The target is the chi subunit of DNA polymerase III from Gammaproteobacteria, a small accessory protein of the machinery that copies the bacterial chromosome.

Target sequence: MTQIDFYILQEKGNALLGRFACRLVDKAWQRGLRCHINVETQEQAAQIDDMLWTFRDISFLPHATSDAAPQEAQRLAAIIGIGTEPAVDAEVLINLRPDVPDFFSRFERVAELVSNEEQKRAAGRDRFRFYRDRGYPLESHNIR

The starting binder is a 63-residue miniprotein that meets chi with two helices.

Starting design: MKTRRERILERIEMLKANFEKWMRILAEDYENGGPGQQAAALRLAGEIRAVFKRKLAALIARL

Here is the predicted structure of the unmutated complex.
């Protein structure tokens, strides 16, 4: 059953949110797991795309947008999508959108990222309730 | 205790080793794959090579 982890950032900023997503991708990749990063806008996708290439100065986190070919999937640490269902398999969903994507249950784990802005926190509470009401395993983490 | 310069030189060697590892992986994918996997291997190798040049230049600039 999909495991849900909420990450509640104490500081504001899209840059901090994107950097935390990169930390999750890097951690998952070290364990042989691949991520799907679900974002709101093309601008957010472009920011995270650049961050993933530069996150580590001595190594690489290969990644692509949702158009990645199936033959690339095993070499990609992450695929970035804008609310679209991924065509290729991954183990971890990293959700930066305010809504729970219809395809969340395809993943072994979901990381729900919540920035420190009232509208985002309100949407985060709605997402938390969605999972809780359906009986998914839930944990919450406050991130400084 | 290592100096700042020595630490940067070590990071450059680690970057080169990681780059060479990826080139070897993708060369194998190309050699063993059909047209789709060959195209994927070439695309990814090109992207990693471009990023490698950026990372190397940034580390060298810190010497």
């Amino acid at each position: 059953m999909t495991q849900i982890d909420f990450y509640i950032l104490q500081e504001k900023g899209n840059a901090l949110l994107g950097r935390f997503a990169c930390r999750l991708v890097d951690k998952a990749w070290q364990r042989g797991l691949r991520c799907h990063i679900n974002v709101e806008t093309q601008e957010q996708a472009a920011q995270i795309d650049d961050m993933l290439w530069t996150f580590r100065d001595i190594s690489f986190l290969p990644h692509a947008t949702s158009d990645a070919a199936p033959q690339e999937a095993q070499r990609l640490a992450a695929i970035i999508g804008i609310g679209t269902e991924p065509a290729v398999d991954a183990e971890v969903l990293i959700n930066l959108r305010p809504d729970v994507p219809d395809f969340f249950s395809r993943f072994e784990r979901v990381a729900e990222l919540v920035s420190n802005e009232e509208q985002k926190r309100a949407a985060g509470r709605d997402r938390f309730r969605f999972y809780r009401d359906r009986g998914y395993p839930l944990e919450s983490h406050n991130i400084r | 205790m290592k100096t700042r310069r020595e630490r940067i030189l070590e990071r450059i060697e680690m970057l080169k080793a990681n780059f060479e590892k990826w080139m070897r992986i993708l060369a194998e994918d190309y050699e063993n794959g059909g047209p789709g996997q060959q195209a994927a291997a070439l695309r990814l190798a090109g992207e990693i090579r471009a990023v490698f040049k950026r990372k190397l230049a940034a580390l060298i600039a810190r010497l």

The site on chi runs from a helix carrying Asp50 and Trp53, through a loop containing Asp57, Ile58 and Phe60, to Pro62 and a stretch from Ala68 to Leu76. It mixes oily side chains with charges and accessible backbone. All structures and outcomes here are computed rather than measured, with each mutation's effect read from a predicted complex. Mutations are always in the binder, and each variant is compared with the running best, initially the starting design.

What happens with Asp29 to Glu and Lys55 to His?

Result: Predicted binding is far weaker, and the model cannot place the binder reliably. In the starting design, Asp29 on the first helix forms a salt bridge with chi's Arg75. Lys55, on the second, hydrogen-bonds to the backbone of chi's Trp53, Arg56 and Ser59. Glutamate keeps its predecessor's charge, whereas histidine loses both reach and most of the charge, making it the likelier culprit.

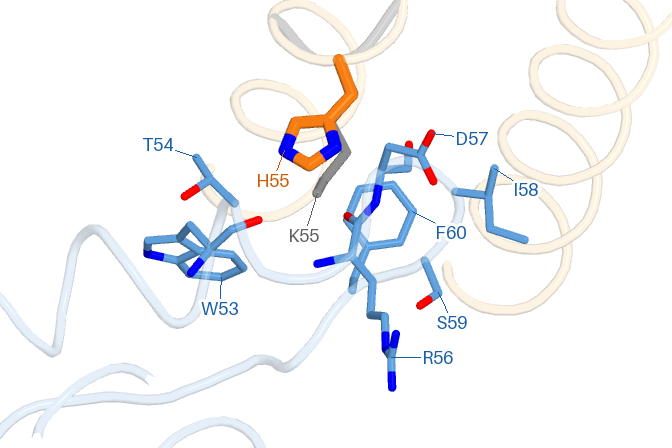
Lys55 to His, laid onto the earlier design's pose by chi's Trp53 to Phe60, with the old side chain gray, the new one orange and target residues blue. Dashes in these pictures mark polar contacts in a single prediction; the description keeps to bonds found in a majority of the models.

How do Arg11 to Leu, Met14 to Glu and Ala58 to Arg fare?

Result: The trio is predicted to be tolerated, but is not kept. Leu11 gives up a salt bridge with chi's Asp57, although it and Glu14 still rest against chi's Ile58. The new Arg58 only grazes chi's Thr54. That salt bridge seems dispensable, at least in this combination.

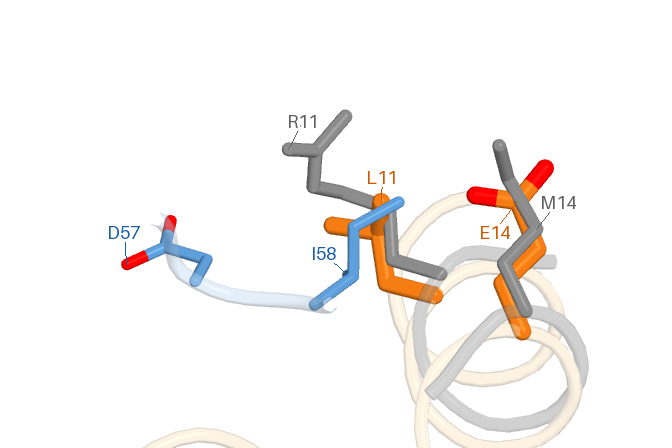
Arg11 to Leu and Met14 to Glu beside chi's Asp57 and Ile58.

What about Arg43 to Lys with Ile48 to Met?

Result: The modelled interface is essentially unchanged, so the running best stays. Lys43 loses arginine's packing against chi's Glu72 but preserves the salt bridge, and Met48 covers chi's Trp53 and Phe60 as isoleucine did. Both swaps conserve the basic chemistry.

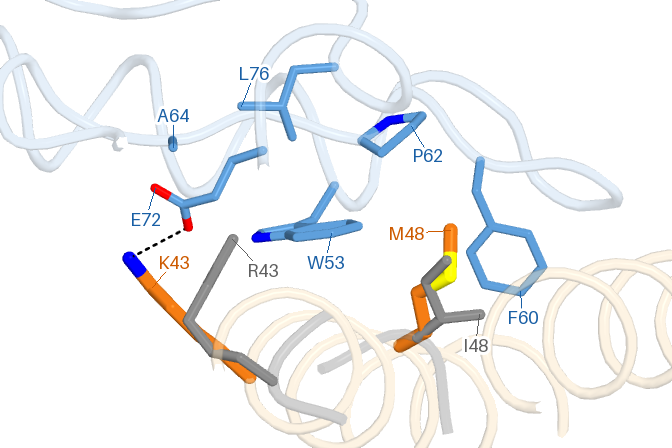
Ile48 to Met and Arg43 to Lys near chi's Trp53, Phe60 and Glu72.

What does Asn18 to Asp do on its own?

Result: It is predicted to be severely damaging, leaving no dependable binding mode. Asn18, on the first helix, hydrogen-bonds to the backbone of chi's Ile58 and lies against chi's Ser59. Aspartate has nearly the same shape, but its side chain cannot donate a hydrogen bond. It probably presents a negative charge to a backbone oxygen that needs a donor.

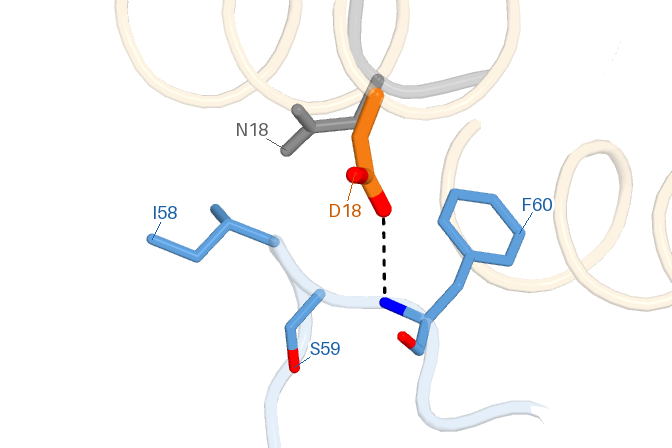
Asn18 to Asp next to chi's Ile58, Ser59 and Phe60.

And if Glu47 to Lys is paired with Ile48 to Met?

Result: This variant is predicted to bind more tightly and becomes the running best. Lys47 lies on chi's Trp53, as glutamate did, while Met48 adds chi's Pro62 to its contacts with Trp53 and Phe60. A positive charge may suit the tryptophan ring and acidic surroundings better. Met48 brought no gain alongside Lys43, which hints that Lys47 matters, though it is not tested alone.

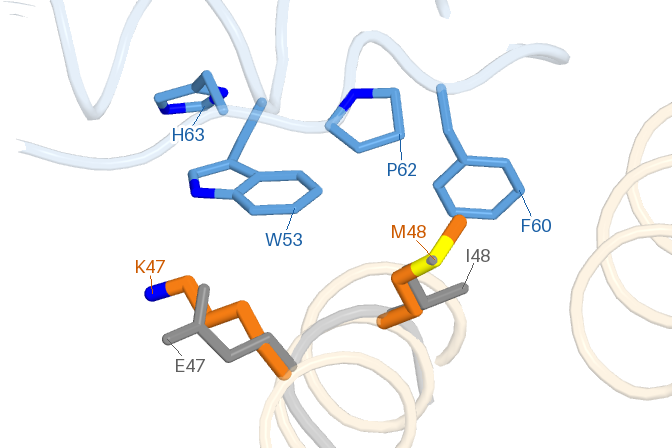
Ile48 to Met and Glu47 to Lys by chi's Trp53, Phe60, Pro62 and His63.

Next, what comes of Leu26 to Glu and Lys47 to Phe?

Result: The modelled interface deteriorates sharply, and the binder's position becomes uncertain. Leu26 only brushed chi's Arg75, while Lys47 lay on chi's Trp53. A rigid ring may fit there less well than a flexible chain, or a charge replacing Leu26 may unsettle the binder itself.

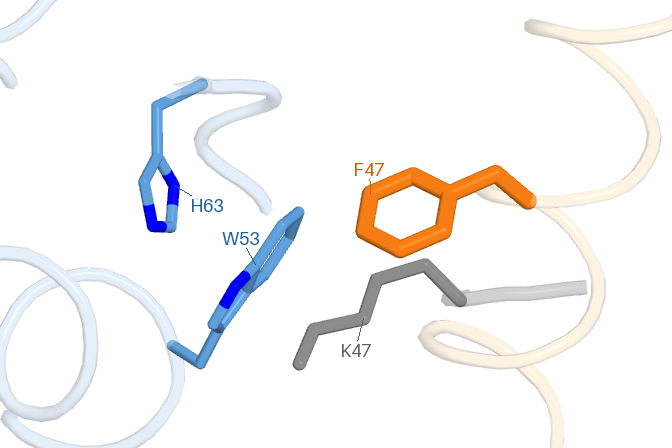
Lys47 to Phe beside chi's Trp53 and His63.

How does the design respond to Asp29 to Leu, Arg43 to Ala and Lys47 to Gln?

Result: The predicted effect is strongly negative, with no convincing complex. The variant removes the charges that paired with chi's Arg75 and Glu72, along with the lysine on chi's Trp53. Losing so much charge complementarity is a plausible cause, but the blame cannot be divided.

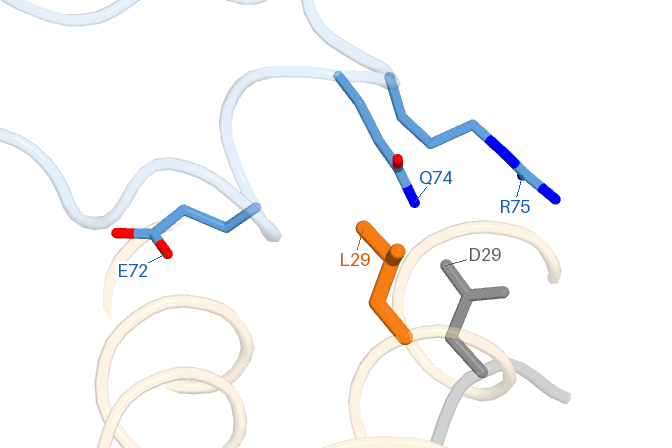
Asp29 to Leu near chi's Glu72, Gln74 and Arg75.

What follows from Asp29 to Ser, Leu44 to Glu and Lys47 to Ile?

Result: The binder is predicted to bind much more weakly and finds no trustworthy placement. Serine cannot form Asp29's salt bridge with chi's Arg75, and isoleucine replaces the lysine on chi's Trp53. Glutamate also puts a charge where Leu44 touched chi's nonpolar Pro62. Any of these could be costly.

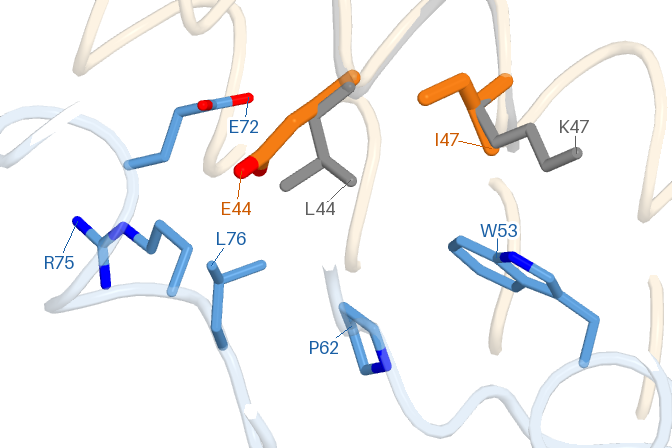
Leu44 to Glu and Lys47 to Ile, laid onto the earlier design's pose near chi's Trp53, Pro62 and Arg75.

What is the effect of Val51 to Ser alone?

Result: Predicted binding is about the same, and the running best keeps valine. Ser51, midway along the second helix, still touches chi's Trp53 and Phe60 and adds a hydrogen bond to that tryptophan's backbone. The bond may simply offset the lost hydrophobic surface.

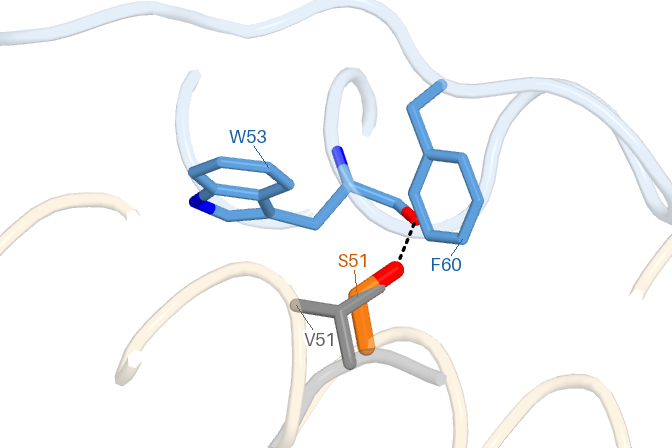
Val51 to Ser against chi's Trp53 and Phe60.

Where do Lys47 to Leu, Phe52 to Trp and Lys55 to Gly lead?

Result: They are predicted to be highly damaging, and the model settles on no clear arrangement. Glycine erases the side chain that bonded to chi's loop backbone and tends to destabilize helices. Tryptophan adds bulk where Phe52 met chi's Phe60, and leucine removes the charge beside chi's Trp53.

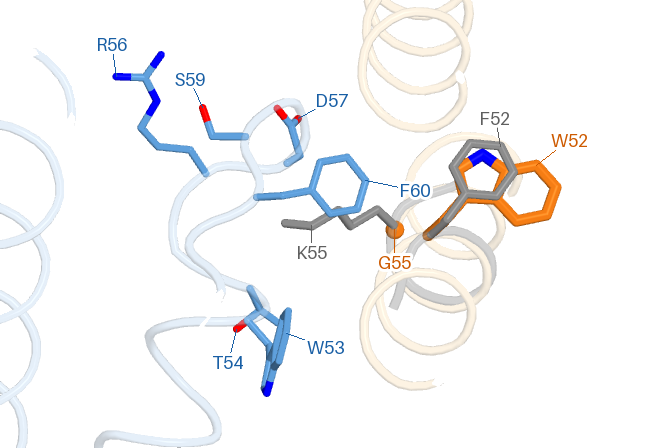
Lys55 to Gly and Phe52 to Trp around chi's Trp53, Arg56, Ser59 and Phe60.

What do Asp29 to Tyr and Ala40 to Thr bring?

Result: Predicted binding falls steeply, and the docking is unreliable. Asp29 paired with chi's Arg75, and Ala40 sat against chi's Gln71 and Glu72. Every variant replacing Asp29 has fared badly, suggesting that a short acid suits this spot, although each also carried other mutations.

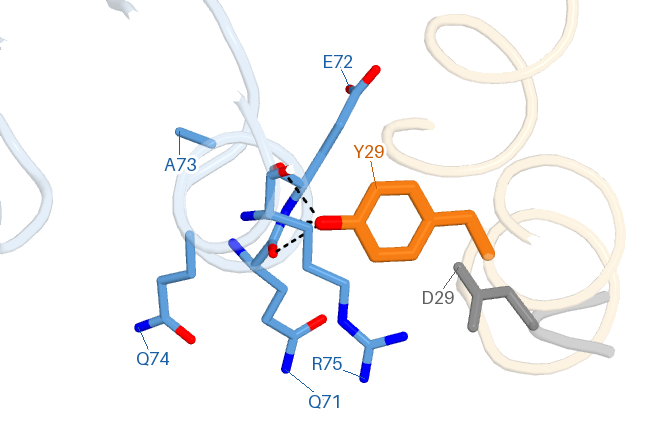
Asp29 to Tyr facing chi's Gln71 to Arg75.

What about just Lys55 to Ile?

Result: The modelled interface deteriorates drastically, with no credible fit remaining. Isoleucine could offer oily contact with chi's Phe60, which the lysine also touched, but it has no amino group for the backbone of chi's Trp53, Arg56 and Ser59. This isolates position 55 and points to those hydrogen bonds as an anchor.

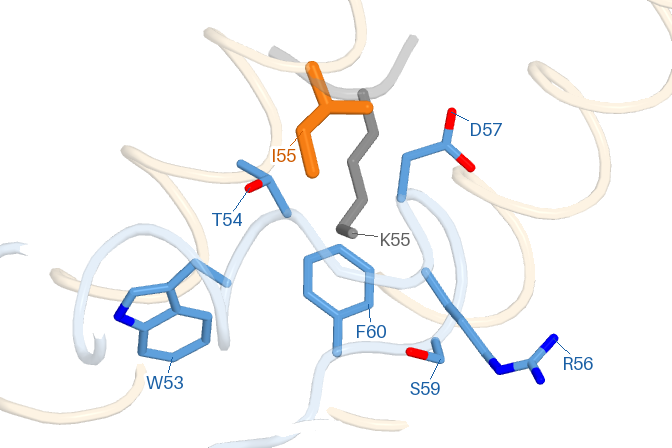
Lys55 to Ile beside chi's Trp53, Arg56, Ser59 and Phe60.

How do Phe52 to Tyr and Lys55 to Val work out?

Result: Again the variant is predicted to bind far more weakly, with its orientation unresolved. Valine, like isoleucine, cannot supply lysine's hydrogen bonds, which may be explanation enough. We learn little about adding a hydroxyl to the ring that meets chi's Phe60.

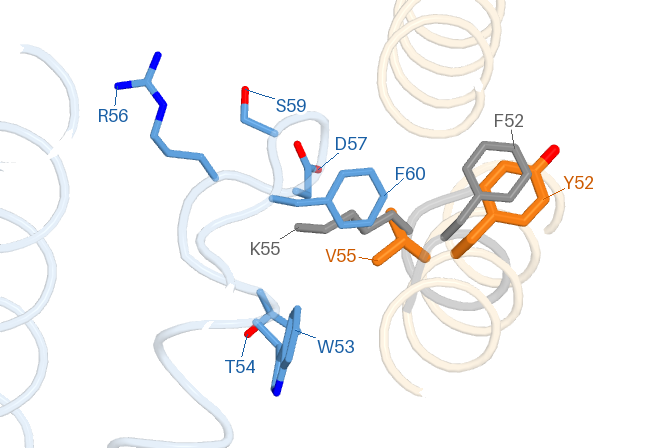
Lys55 to Val and Phe52 to Tyr near chi's Trp53, Arg56, Ser59 and Phe60.

What happens when Phe19 to Tyr, Arg43 to Lys and Val51 to Leu come together?

Result: The predicted effect is negative. Tyr19 still meets chi's Phe60, Lys43 pairs with chi's Glu72, and Leu51 touches chi's Trp53 and Phe60. However, the binder's Met48 loses contact with Trp53. The larger leucine may crowd this patch, though the tyrosine's hydroxyl could also be responsible.

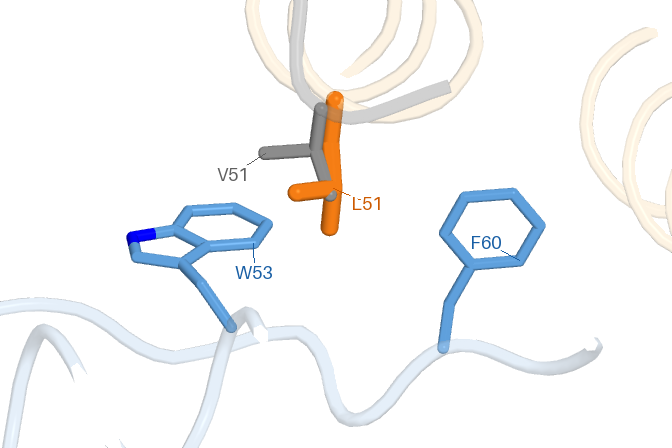
Val51 to Leu against chi's Trp53 and Phe60.

How does Arg11 to Trp perform?

Result: Predicted binding is weaker. Trp11 keeps contact with chi's Ile58 but loses the salt bridge to chi's Asp57, and the binder's Asn18 and Trp22 slip off chi's Phe60. The earlier Leu11 variant lacked that bridge too without a net cost, so the bulky ring may be shifting the first helix.

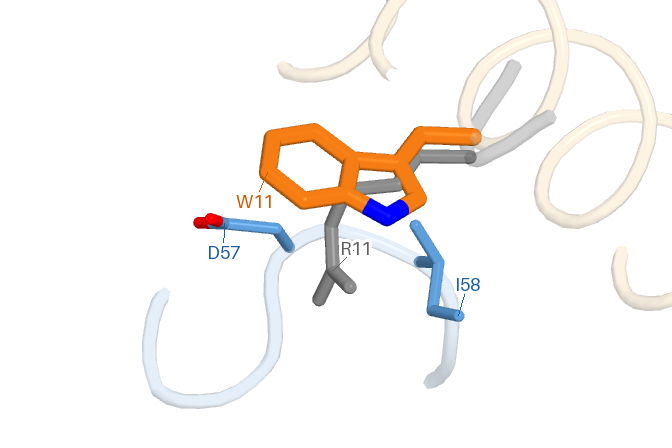
Arg11 to Trp beside chi's Asp57 and Ile58.

What changes with Leu15 to Phe and Leu59 to Met?

Result: The modelled interface deteriorates. Phe15 retains leucine's contacts with chi's Ile58 and Phe60, while position 59 trades a glancing touch on chi's Asp57 for one on Ile58. Elsewhere, the binder's Asn18 and Phe52 leave Phe60, and Lys55 swaps a backbone bond from chi's Trp53 to Asp57. Although Leu44 gains contact with chi's Arg75, the larger ring may be disturbing the central fit.

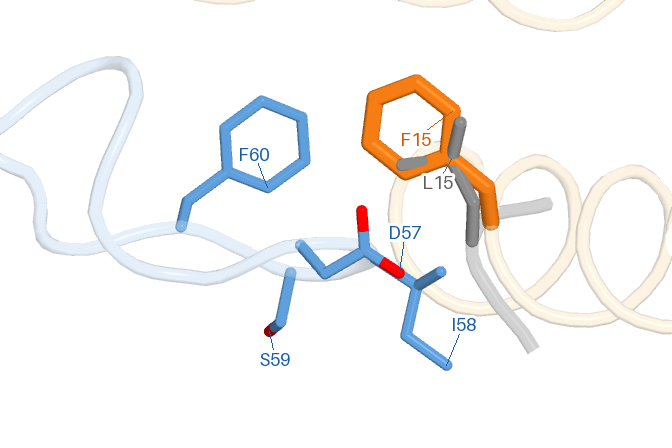
Leu15 to Phe near chi's Asp57, Ile58, Ser59 and Phe60.

And Leu59 to Lys by itself?

Result: It is predicted to be advantageous and joins the running best. Near the end of the second helix, leucine hardly reached chi's Asp57, whereas lysine forms a salt bridge with it. The binder's Arg62 gives up its own bridge to that aspartate, Asn18 moves from chi's Phe60 to Ser59, and Trp22 leaves Phe60. Lys59 may simply be the better placed partner for the acid.

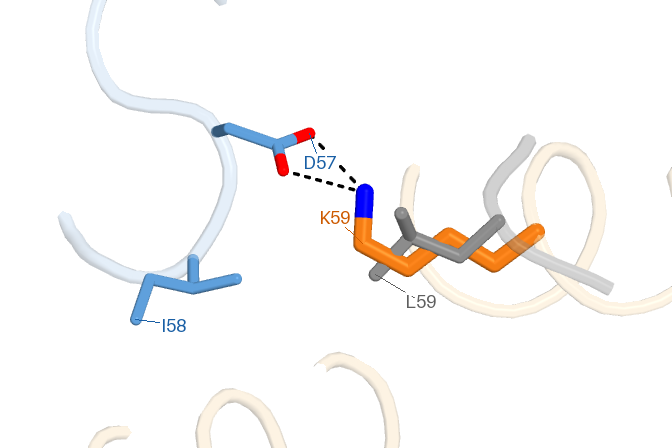
Leu59 to Lys beside chi's Asp57 and Ile58.

What do Gln37 to Met, Ala40 to Tyr and Val51 to Ser do together?

Result: Predicted binding is stronger, and all three are carried forward. Gln37 scarcely met chi's Gln71, but Met37 lies against chi's Pro70 and Glu72. Tyr40 trades alanine's contact with Glu72 for chi's Pro70, Ala73 and Leu76, although the binder's Leu44 loses Leu76. Ser51 again bonds to the backbone of chi's Trp53, and Lys59 gains a backbone bond at chi's Asp57. Since Ser51 alone was neutral earlier, the broader nonpolar contact at 37 and 40 is the likelier source of the gain.

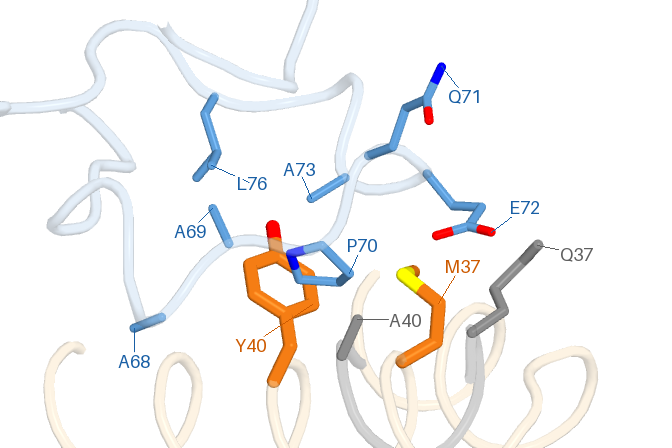
Ala40 to Tyr and Gln37 to Met along chi's Pro70, Glu72, Ala73 and Leu76.

What is the outcome of Asn18 to Ser, Met37 to Arg and Lys55 to Glu?

Result: The predicted effect is heavily negative, with no well-defined complex. Serine may be too short for Asn18's bond to chi's Ile58, and arginine brings a charge to chi's Pro70 and Glu72. Glutamate reverses the charge that faced chi's loop backbone, probably enough in itself given the other replacements of Lys55.

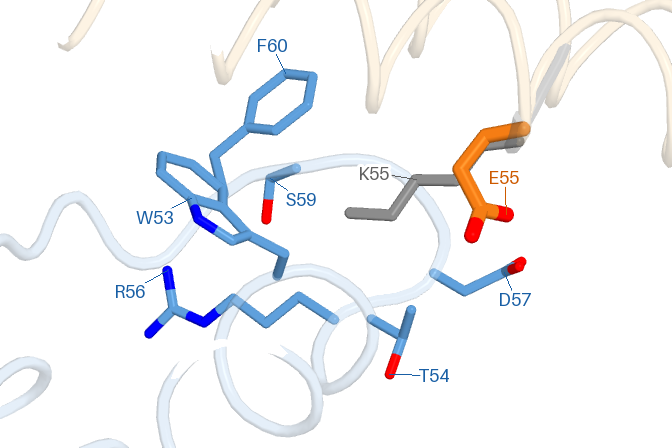
Lys55 to Glu, laid onto the earlier design's pose by chi's Trp53, Arg56 and Ser59.

The overall best design carries Gln37 to Met, Ala40 to Tyr, Glu47 to Lys, Ile48 to Met, Val51 to Ser and Leu59 to Lys, all on the second helix. It is predicted to bind far more tightly than the starting design, with a confidently modelled interface.

Final design: MKTRRERILERIEMLKANFEKWMRILAEDYENGGPGMQAYALRLAGKMRASFKRKLAAKIARL

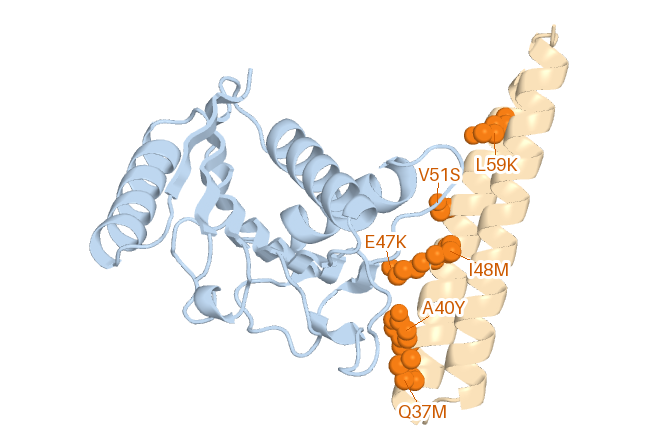
The whole final complex, with chi pale blue, the binder pale orange and side chains that differ from the start as orange spheres.

So what does chi want from a binder? Above all, the predictions favor hydrogen-bond donors for its loop backbone: lysine at binder position 55 and asparagine at 18. Around them, the binder's Leu15, Phe19, Met48 and Phe52 make a hydrophobic bed for chi's Phe60, with a small valine or serine at 51 and lysine at 47 against chi's Trp53.

Toward the edges, the predictions favor lysine at 59 for chi's Asp57 and, with less direct evidence, aspartate at 29 for chi's Arg75 and methionine and tyrosine at 37 and 40 around chi's Pro70. They argue against an acid at 18, any of the tested replacements for Lys55, and tryptophan at 11. Extra bulk at 15, 19, 51 or 52 also looks risky, though it was only tried alongside other mutations.